The starting design is a 72-residue minibinder that lays its third and fourth helices against a largely helical face of BcsD, a cellulose biosynthesis protein from Alloalcanivorax. All structures and binding outcomes here are predictions from modelled complexes, not measurements.

Target, possibly a single domain: MDRDAISARSLAYHQEQQCDAQWRDFLSVLVAELGQLSGREESLEFFRHLGHRLAERLPLQEQDTLHGLEQAINAHWRRMDWGWCLFSAQQNMITILHGAWPELDKRPGCLWPLAMASLLEGVYERWLRGQGGGEVSVKMLSAVSGEPMEFCYGR

Starting binder: DKEEILKEIFGLSDEEVEFLYRVIDENSSDWAELFLDILEEAEDGENPEFYKKAFKLIVRLMEYSFGKKEEE

Predicted complex (target, then binder):
Amino acid sequence: MDRDAISARSLAYHQEQQCDAQWRDFLSVLVAELGQLSGREESLEFFRHLGHRLAERLPLQEQDTLHGLEQAINAHWRRMDWGWCLFSAQQNMITILHGAWPELDKRPGCLWPLAMASLLEGVYERWLRGQGGGEVSVKMLSAVSGEPMEFCYGR
Amino acid sequence: DKEEILKEIFGLSDEEVEFLYRVIDENSSDWAELFLDILEEAEDGENPEFYKKAFKLIVRLMEYSFGKKEEE
């Protein structure tokens, strides 16, 4: 048995526990219908805006180190059961990896991974700007079903 | 004031606004609180035509997902 297949099975089981069935049904249909009704770009911006609002409800104390920031953020993710994050620093950029994010719609080609990634972009951007990051943006680098999402904060 | 903006700018009826708040209040989750935040800040929405469409859709889908259950 493939180790990657075993890990994928455990992730899928966990993701099924992350959201009540009524909310899962509502959210998955909402994302699909918004994409059809208003187009992809406007729909993703709506979820990015939701991410900004979420970050305002999840306050962070000022952190002196990137590792401390990661730990404070992961305390929020653990409480919400929205997975985990890992921060890596380079000269002028921070890379953010987000695993076990809520994948409420797994149908091939659905908009959910991009909507969730847009929401997380908004959350991380608001948080990092609040830590003294200036007007630098967070951008999604990858949002693939069944895999951690990746973002960058920087140029 | 926010209820009036939701009705006048985003086109929700009195009943739709009341239903939206009731669903959010009765079905608490981190997602519900997020929608409540957006709802309360609708006055400051940056794209009123999109928000009008989105809130109408949200109410309709909430009626489907959280609406009355018929006893048989």
């Amino acid at each position: 048995m493939d180790r990657d297949a075993i890990s994928a099975r455990s992730l899928a089981y966990h993701q099924e526990q992350q959201c009540d069935a009524q909310w899962r049904d509502f959210l998955s249909v909402l994302v699909a219908e918004l994409g059809q009704l208003s187009g992809r770009e406007e729909s993703l911006e709506f979820f990015r805006h939701l991410g900004h609002r979420l970050a305002e409800r999840l306050p962070l104390q000022e952190q002196d180190t990137l590792h401390g920031l990661e730990q404070a953020i992961n305390a929020h993710w653990r409480r919400m059961d929205w997975g985990w994050c890992l921060f890596s620093a380079q000269q002028n950029m921070i890379t953010i990896l987000h695993g076990a994010w809520p994948e409420l719609d797994k149908r091939p080609g659905c908009l959910w991974p991009l909507a969730m990634a847009s929401l997380l972009e908004g959350v991380y951007e608001r948080w990092l700007r609040g830590q003294g990051g200036g007007e630098v943006s967070v951008k999604m680098l990858s949002a693939v079903s069944g895999e951690p999402m990746e973002f960058c904060y920087g140029r | 004031d926010k209820e009036e903006i939701l009705k006048e700018i985003f086109g929700l009826s009195d009943e739709e606004v009341e239903f939206l708040y009731r669903v959010i209040d009765e079905n608490s989750s981190d997602w519900a609180e997020l929608f409540l935040d957006i709802l309360e800040e609708a006055e400051d929405g940056e794209n009123p035509e999109f928000y009008k469409k989105a809130f109408k859709l949200i109410v309709r889908l909430m009626e489907y997902s959280f609406g009355k259950k018929e006893e048989e």

The binder's helix 3 reaches from the target's W23 to its R57, while helix 4 follows the stretch from Q22 to F46.

## Positions 61 and 66

The first candidate changes L to M at position 61 and F to L at position 66. L61 touches the target's F26, V29 and L30, and F66 its Q22, W23 and F26. There is reason to expect much weaker binding. No reliable pose emerges, and the edits' effects cannot be separated.

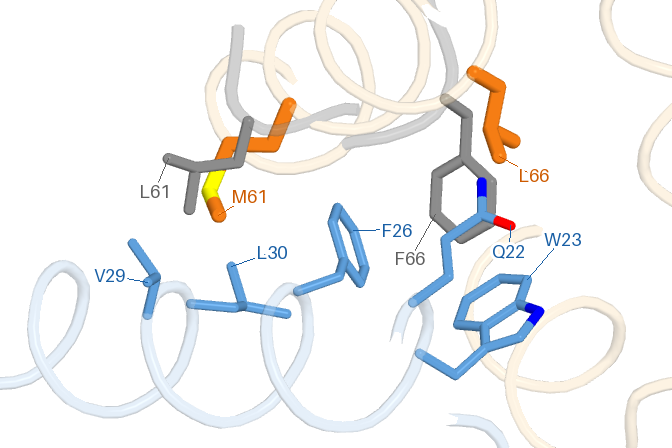
L61M and F66L beside the target's Q22, W23, F26, V29 and L30, with old side chains gray, new ones orange and target residues blue. Only one of the repeated predictions is pictured each time, with dashes for its possible hydrogen bonds; a bond that most other predictions lack is treated as absent in the text.

## Position 54

A to V at position 54 enlarges a residue that grazes the target's L34 and F46. Computed binding is essentially unaltered. Valine also only grazes them, so its extra bulk seems to add little, and the starting design stays.

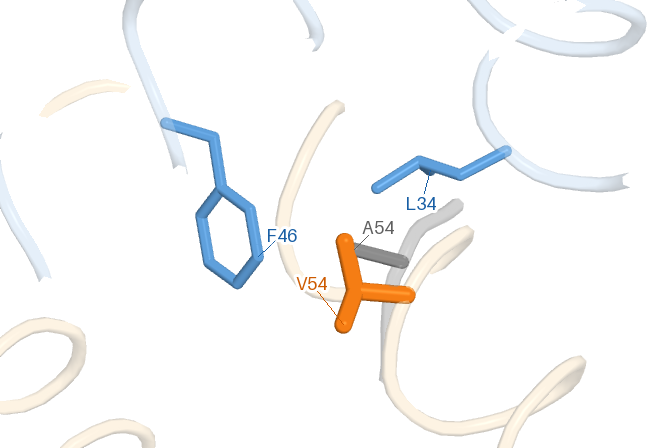
A54V with the target's L34 and F46.

## Positions 62 and 66

M to F at position 62 accompanies F to E at position 66. Both original residues touch the target's W23 and F26. Predicted affinity falls far behind the starting design's, and the complex has no dependable pose. A charge beside these rings may be costly, though either edit could be responsible.

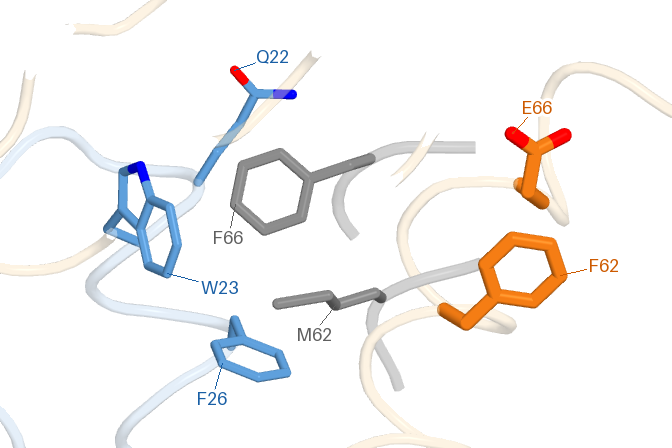
M62F and F66E, laid onto the earlier pose, with the target's Q22, W23 and F26.

## Histidine at 66

F to H at position 66 puts a smaller, polar ring against the target's Q22, W23 and F26. Binding is expected to be much weaker. No convincing pose appears, suggesting that a ring alone is insufficient here.

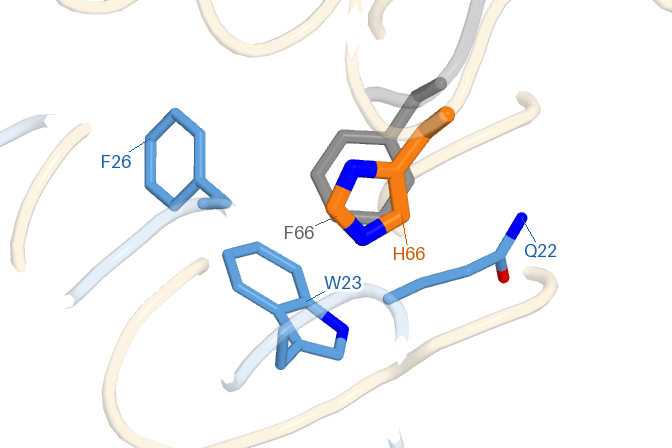
F66H with the target's Q22, W23 and F26.

## Position 34

L to Y at position 34 replaces a leucine lying against the target's L50, R53 and L54. Computed binding is far weaker, with no trustworthy pose. Tyrosine may be too bulky or polar for this spot.

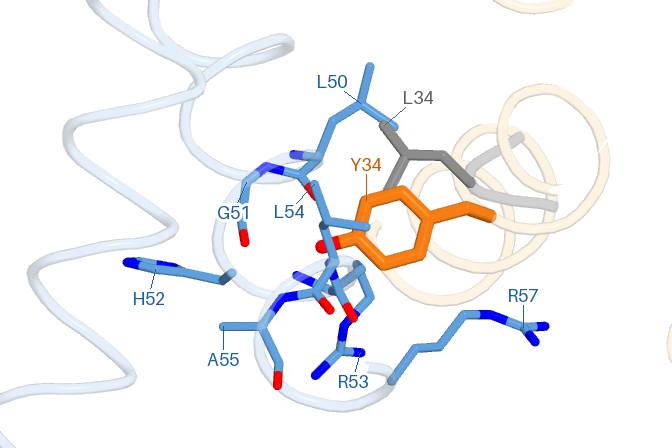
L34Y, laid onto the earlier pose, near the target's L50, R53, L54 and R57.

## Alanine at 66

F to A at position 66 removes the ring that meets the target's Q22, W23 and F26. Predicted affinity trails the starting design's by far, and the pose is uncertain. Every candidate lacking F66 has fared similarly, pointing to a need for its broad, nonpolar surface.

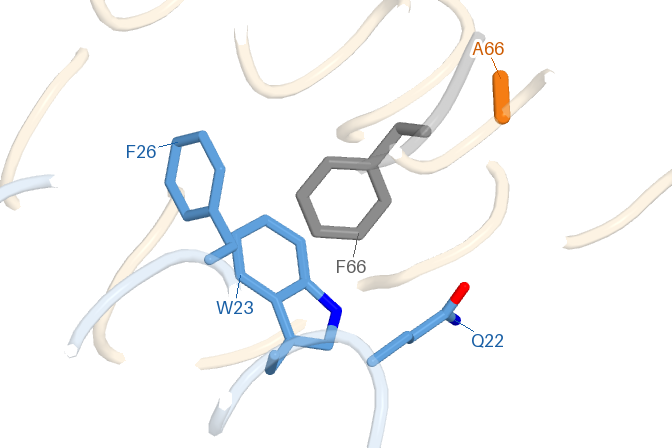
F66A with the target's Q22, W23 and F26.

## Positions 29 and 61

S to N at position 29 joins L to M at position 61. S29 rests on the target's W23, and L61 on F26, V29 and L30. There is reason to expect weaker binding. M61 keeps leucine's partners, but N29 only brushes W23, and the binder's W31 loses that residue. Looser packing there may matter, although neither edit is tested alone.

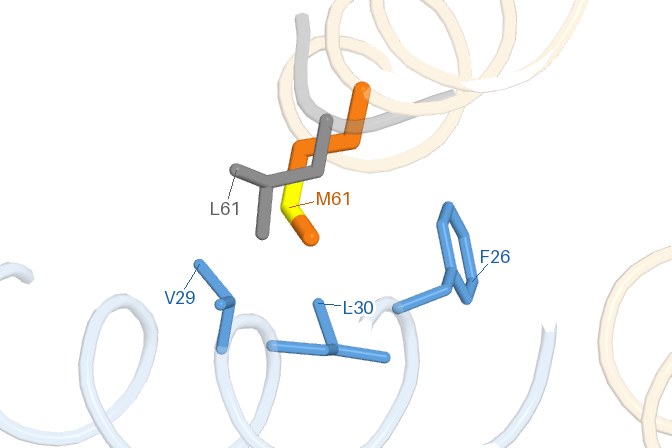
L61M with the target's F26, V29 and L30.

## Positions 35 and 65

This candidate changes F to L at position 35 and S to Y at position 65. F35 touches the target's W23, F26, L27, L30, F46 and L50, while S65 touches F26 and makes a backbone hydrogen bond with Q22. The computation gives tighter binding, and both edits are carried forward.

L35 retains only W23 and F26. Y65 keeps serine's interactions and spreads onto the target's D25 and V29. That wider coverage may help, or leucine may relieve crowding, but the gain belongs to the pair.

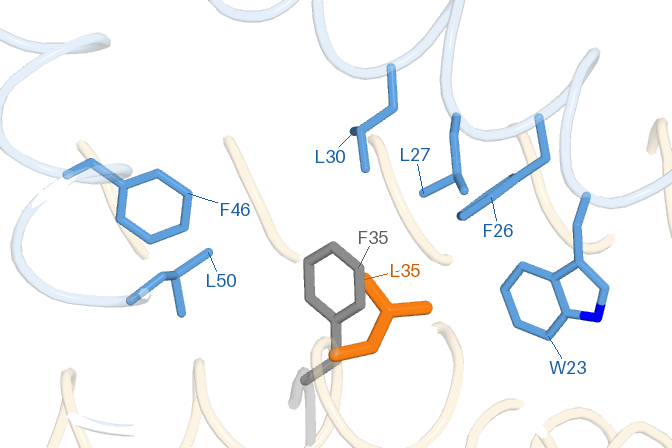
F35L with the target's W23, F26, L27, L30, F46 and L50.

## Position 65

Y to L at position 65 replaces the ring covering the target's D25, F26 and V29. Predicted affinity falls far below that of the best design so far, with no reliable pose. This partly polar site may suit a hydroxyl-bearing residue, like tyrosine or the original serine, better than leucine.

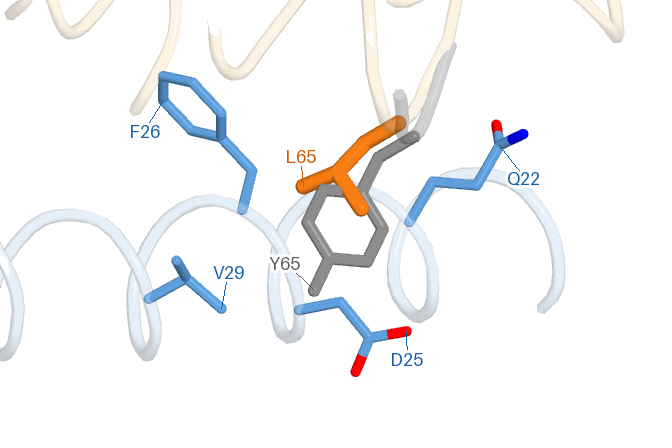
Y65L with the target's Q22, D25, F26 and V29.

## Position 45

G to L at position 45 adds a side chain to a loop residue with no steady target contact. Binding is expected to be stronger, and the edit is kept. L45 rests on the target's H49, which the binder's E41 lets go. Nonpolar packing against that ring plausibly outweighs the lost hydrogen bond from E41.

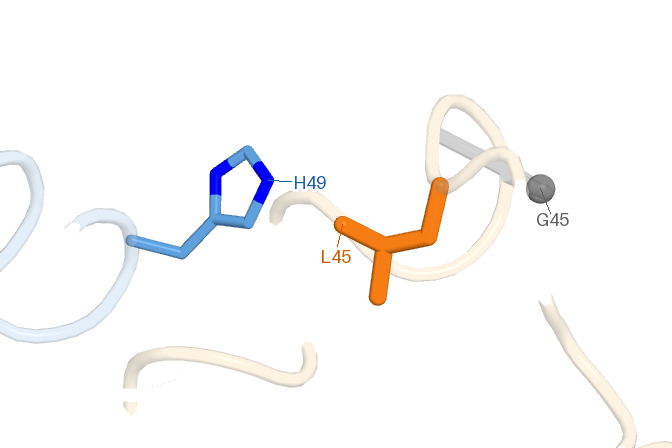
G45L with the target's H49, the old binder laid onto the new pose.

## Position 37

D to E at position 37 lengthens a residue that touches the target's R53 and forms a salt bridge with R57. Computed binding is weaker. E37 bridges to both arginines, while the binder's W31 loses the target's L119. An added salt bridge may not repay the cost of ordering a longer side chain.

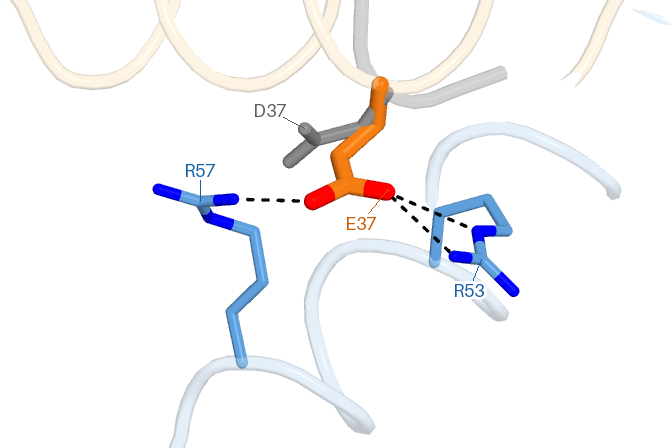
D37E with the target's R53 and R57.

## Positions 34 and 65

L to Y at position 34 is paired with Y to A at position 65. The leucine touches the target's L50 and L54, and the tyrosine its D25, F26 and V29. Predicted affinity lags far behind the best design so far, and no clear pose forms. Tyrosine at 34 already fared badly alone, so alanine's share is unknown.

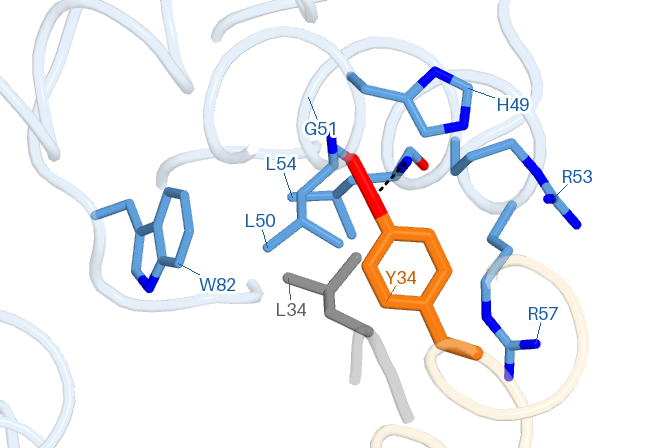
L34Y near the target's L50, R53, L54 and R57.

## Position 27

N to D at position 27 charges a loop residue that lies on the target's W23 and makes a backbone hydrogen bond with it. There is reason to expect much weaker binding. D27 still touches and hydrogen-bonds to W23, but sits near the target's D20. Repulsion between the acids is a likely cause.

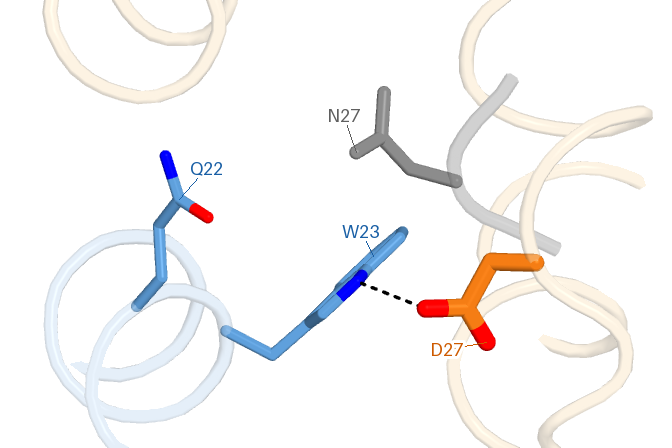
N27D with the target's Q22 and W23.

## Position 38

I to L at position 38 reshapes a side chain touching the target's H49 and L50. Computed binding is tighter, and the edit is carried forward. L38 keeps L50 and trades H49 for F46. Branching farther from the backbone probably fits this hydrophobic patch better, and leucine also favors helices.

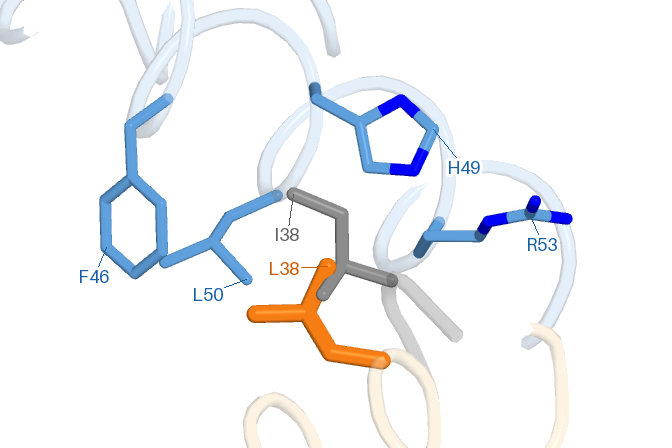
I38L with the target's F46, H49, L50 and R53.

## Positions 36 and 53

L to Y at position 36 comes with K to R at position 53. L36 has no steady target contact, and K53 skims the target's L37 and S38. Predicted affinity roughly equals that of the best design so far, which stays. Y36 makes no lasting contact either. The new arginine hydrogen-bonds to the target's S38 and forms a salt bridge with E42, but the binder's L38 loses the target's L50, perhaps cancelling any benefit.

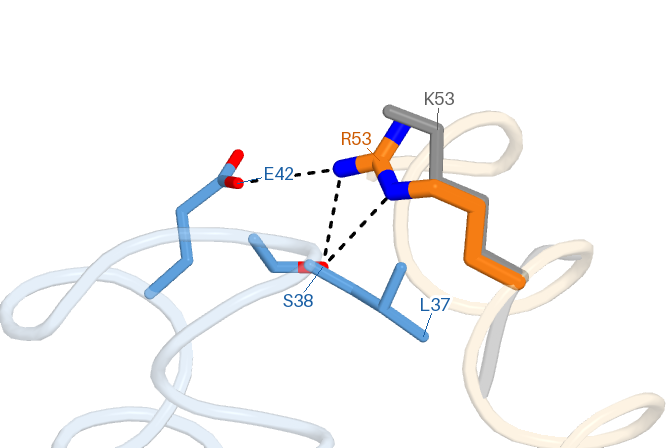
K53R, from the paired candidate, with the target's L37, S38 and E42.

## Position 53

K to R at position 53 now stands alone, replacing the lysine that skims the target's L37 and S38. Binding is expected to be much weaker. Arginine bonds to S38 without bridging to E42, and the binder's W31 and I58 lose the target's L119 and F26, respectively. The contacts do not readily explain why adding distant Y36 makes so much difference.

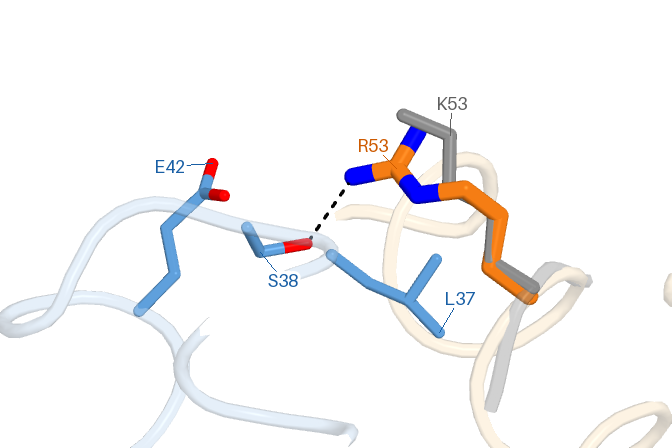
K53R alone with the target's L37, S38 and E42.

## What the target wants

The best design overall carries L35, L38, L45 and Y65. It has a confidently modelled interface and is predicted to bind far more strongly than the start.

Final binder: DKEEILKEIFGLSDEEVEFLYRVIDENSSDWAELLLDLLEEAEDLENPEFYKKAFKLIVRLMEYYFGKKEEE

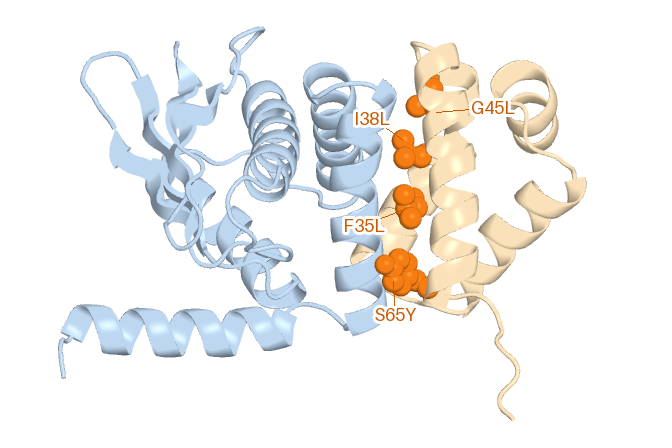
The final complex, with the target pale blue, the binder pale orange and side chains that differ from the start as orange spheres.

The predictions favor close hydrophobic packing around the target's W23 and F26, with phenylalanine at binder position 66 and tyrosine at 65 alongside leucine at 35. They favor leucines at 34, 38 and 45 against the target's F46, H49, L50 and L54. The binder's W31, F50, L57 and I58 also pack extensively, though no edit tests them.

At the polar margins, the predictions favor neutral asparagine at binder position 27, short aspartate at 37 and lysine at 53. They argue against replacing F66, putting tyrosine at 34 or leucine at 65, and placing an acid near the target's D20. Extra salt bridges bring no predicted gain in the candidates edited at 37 or 53.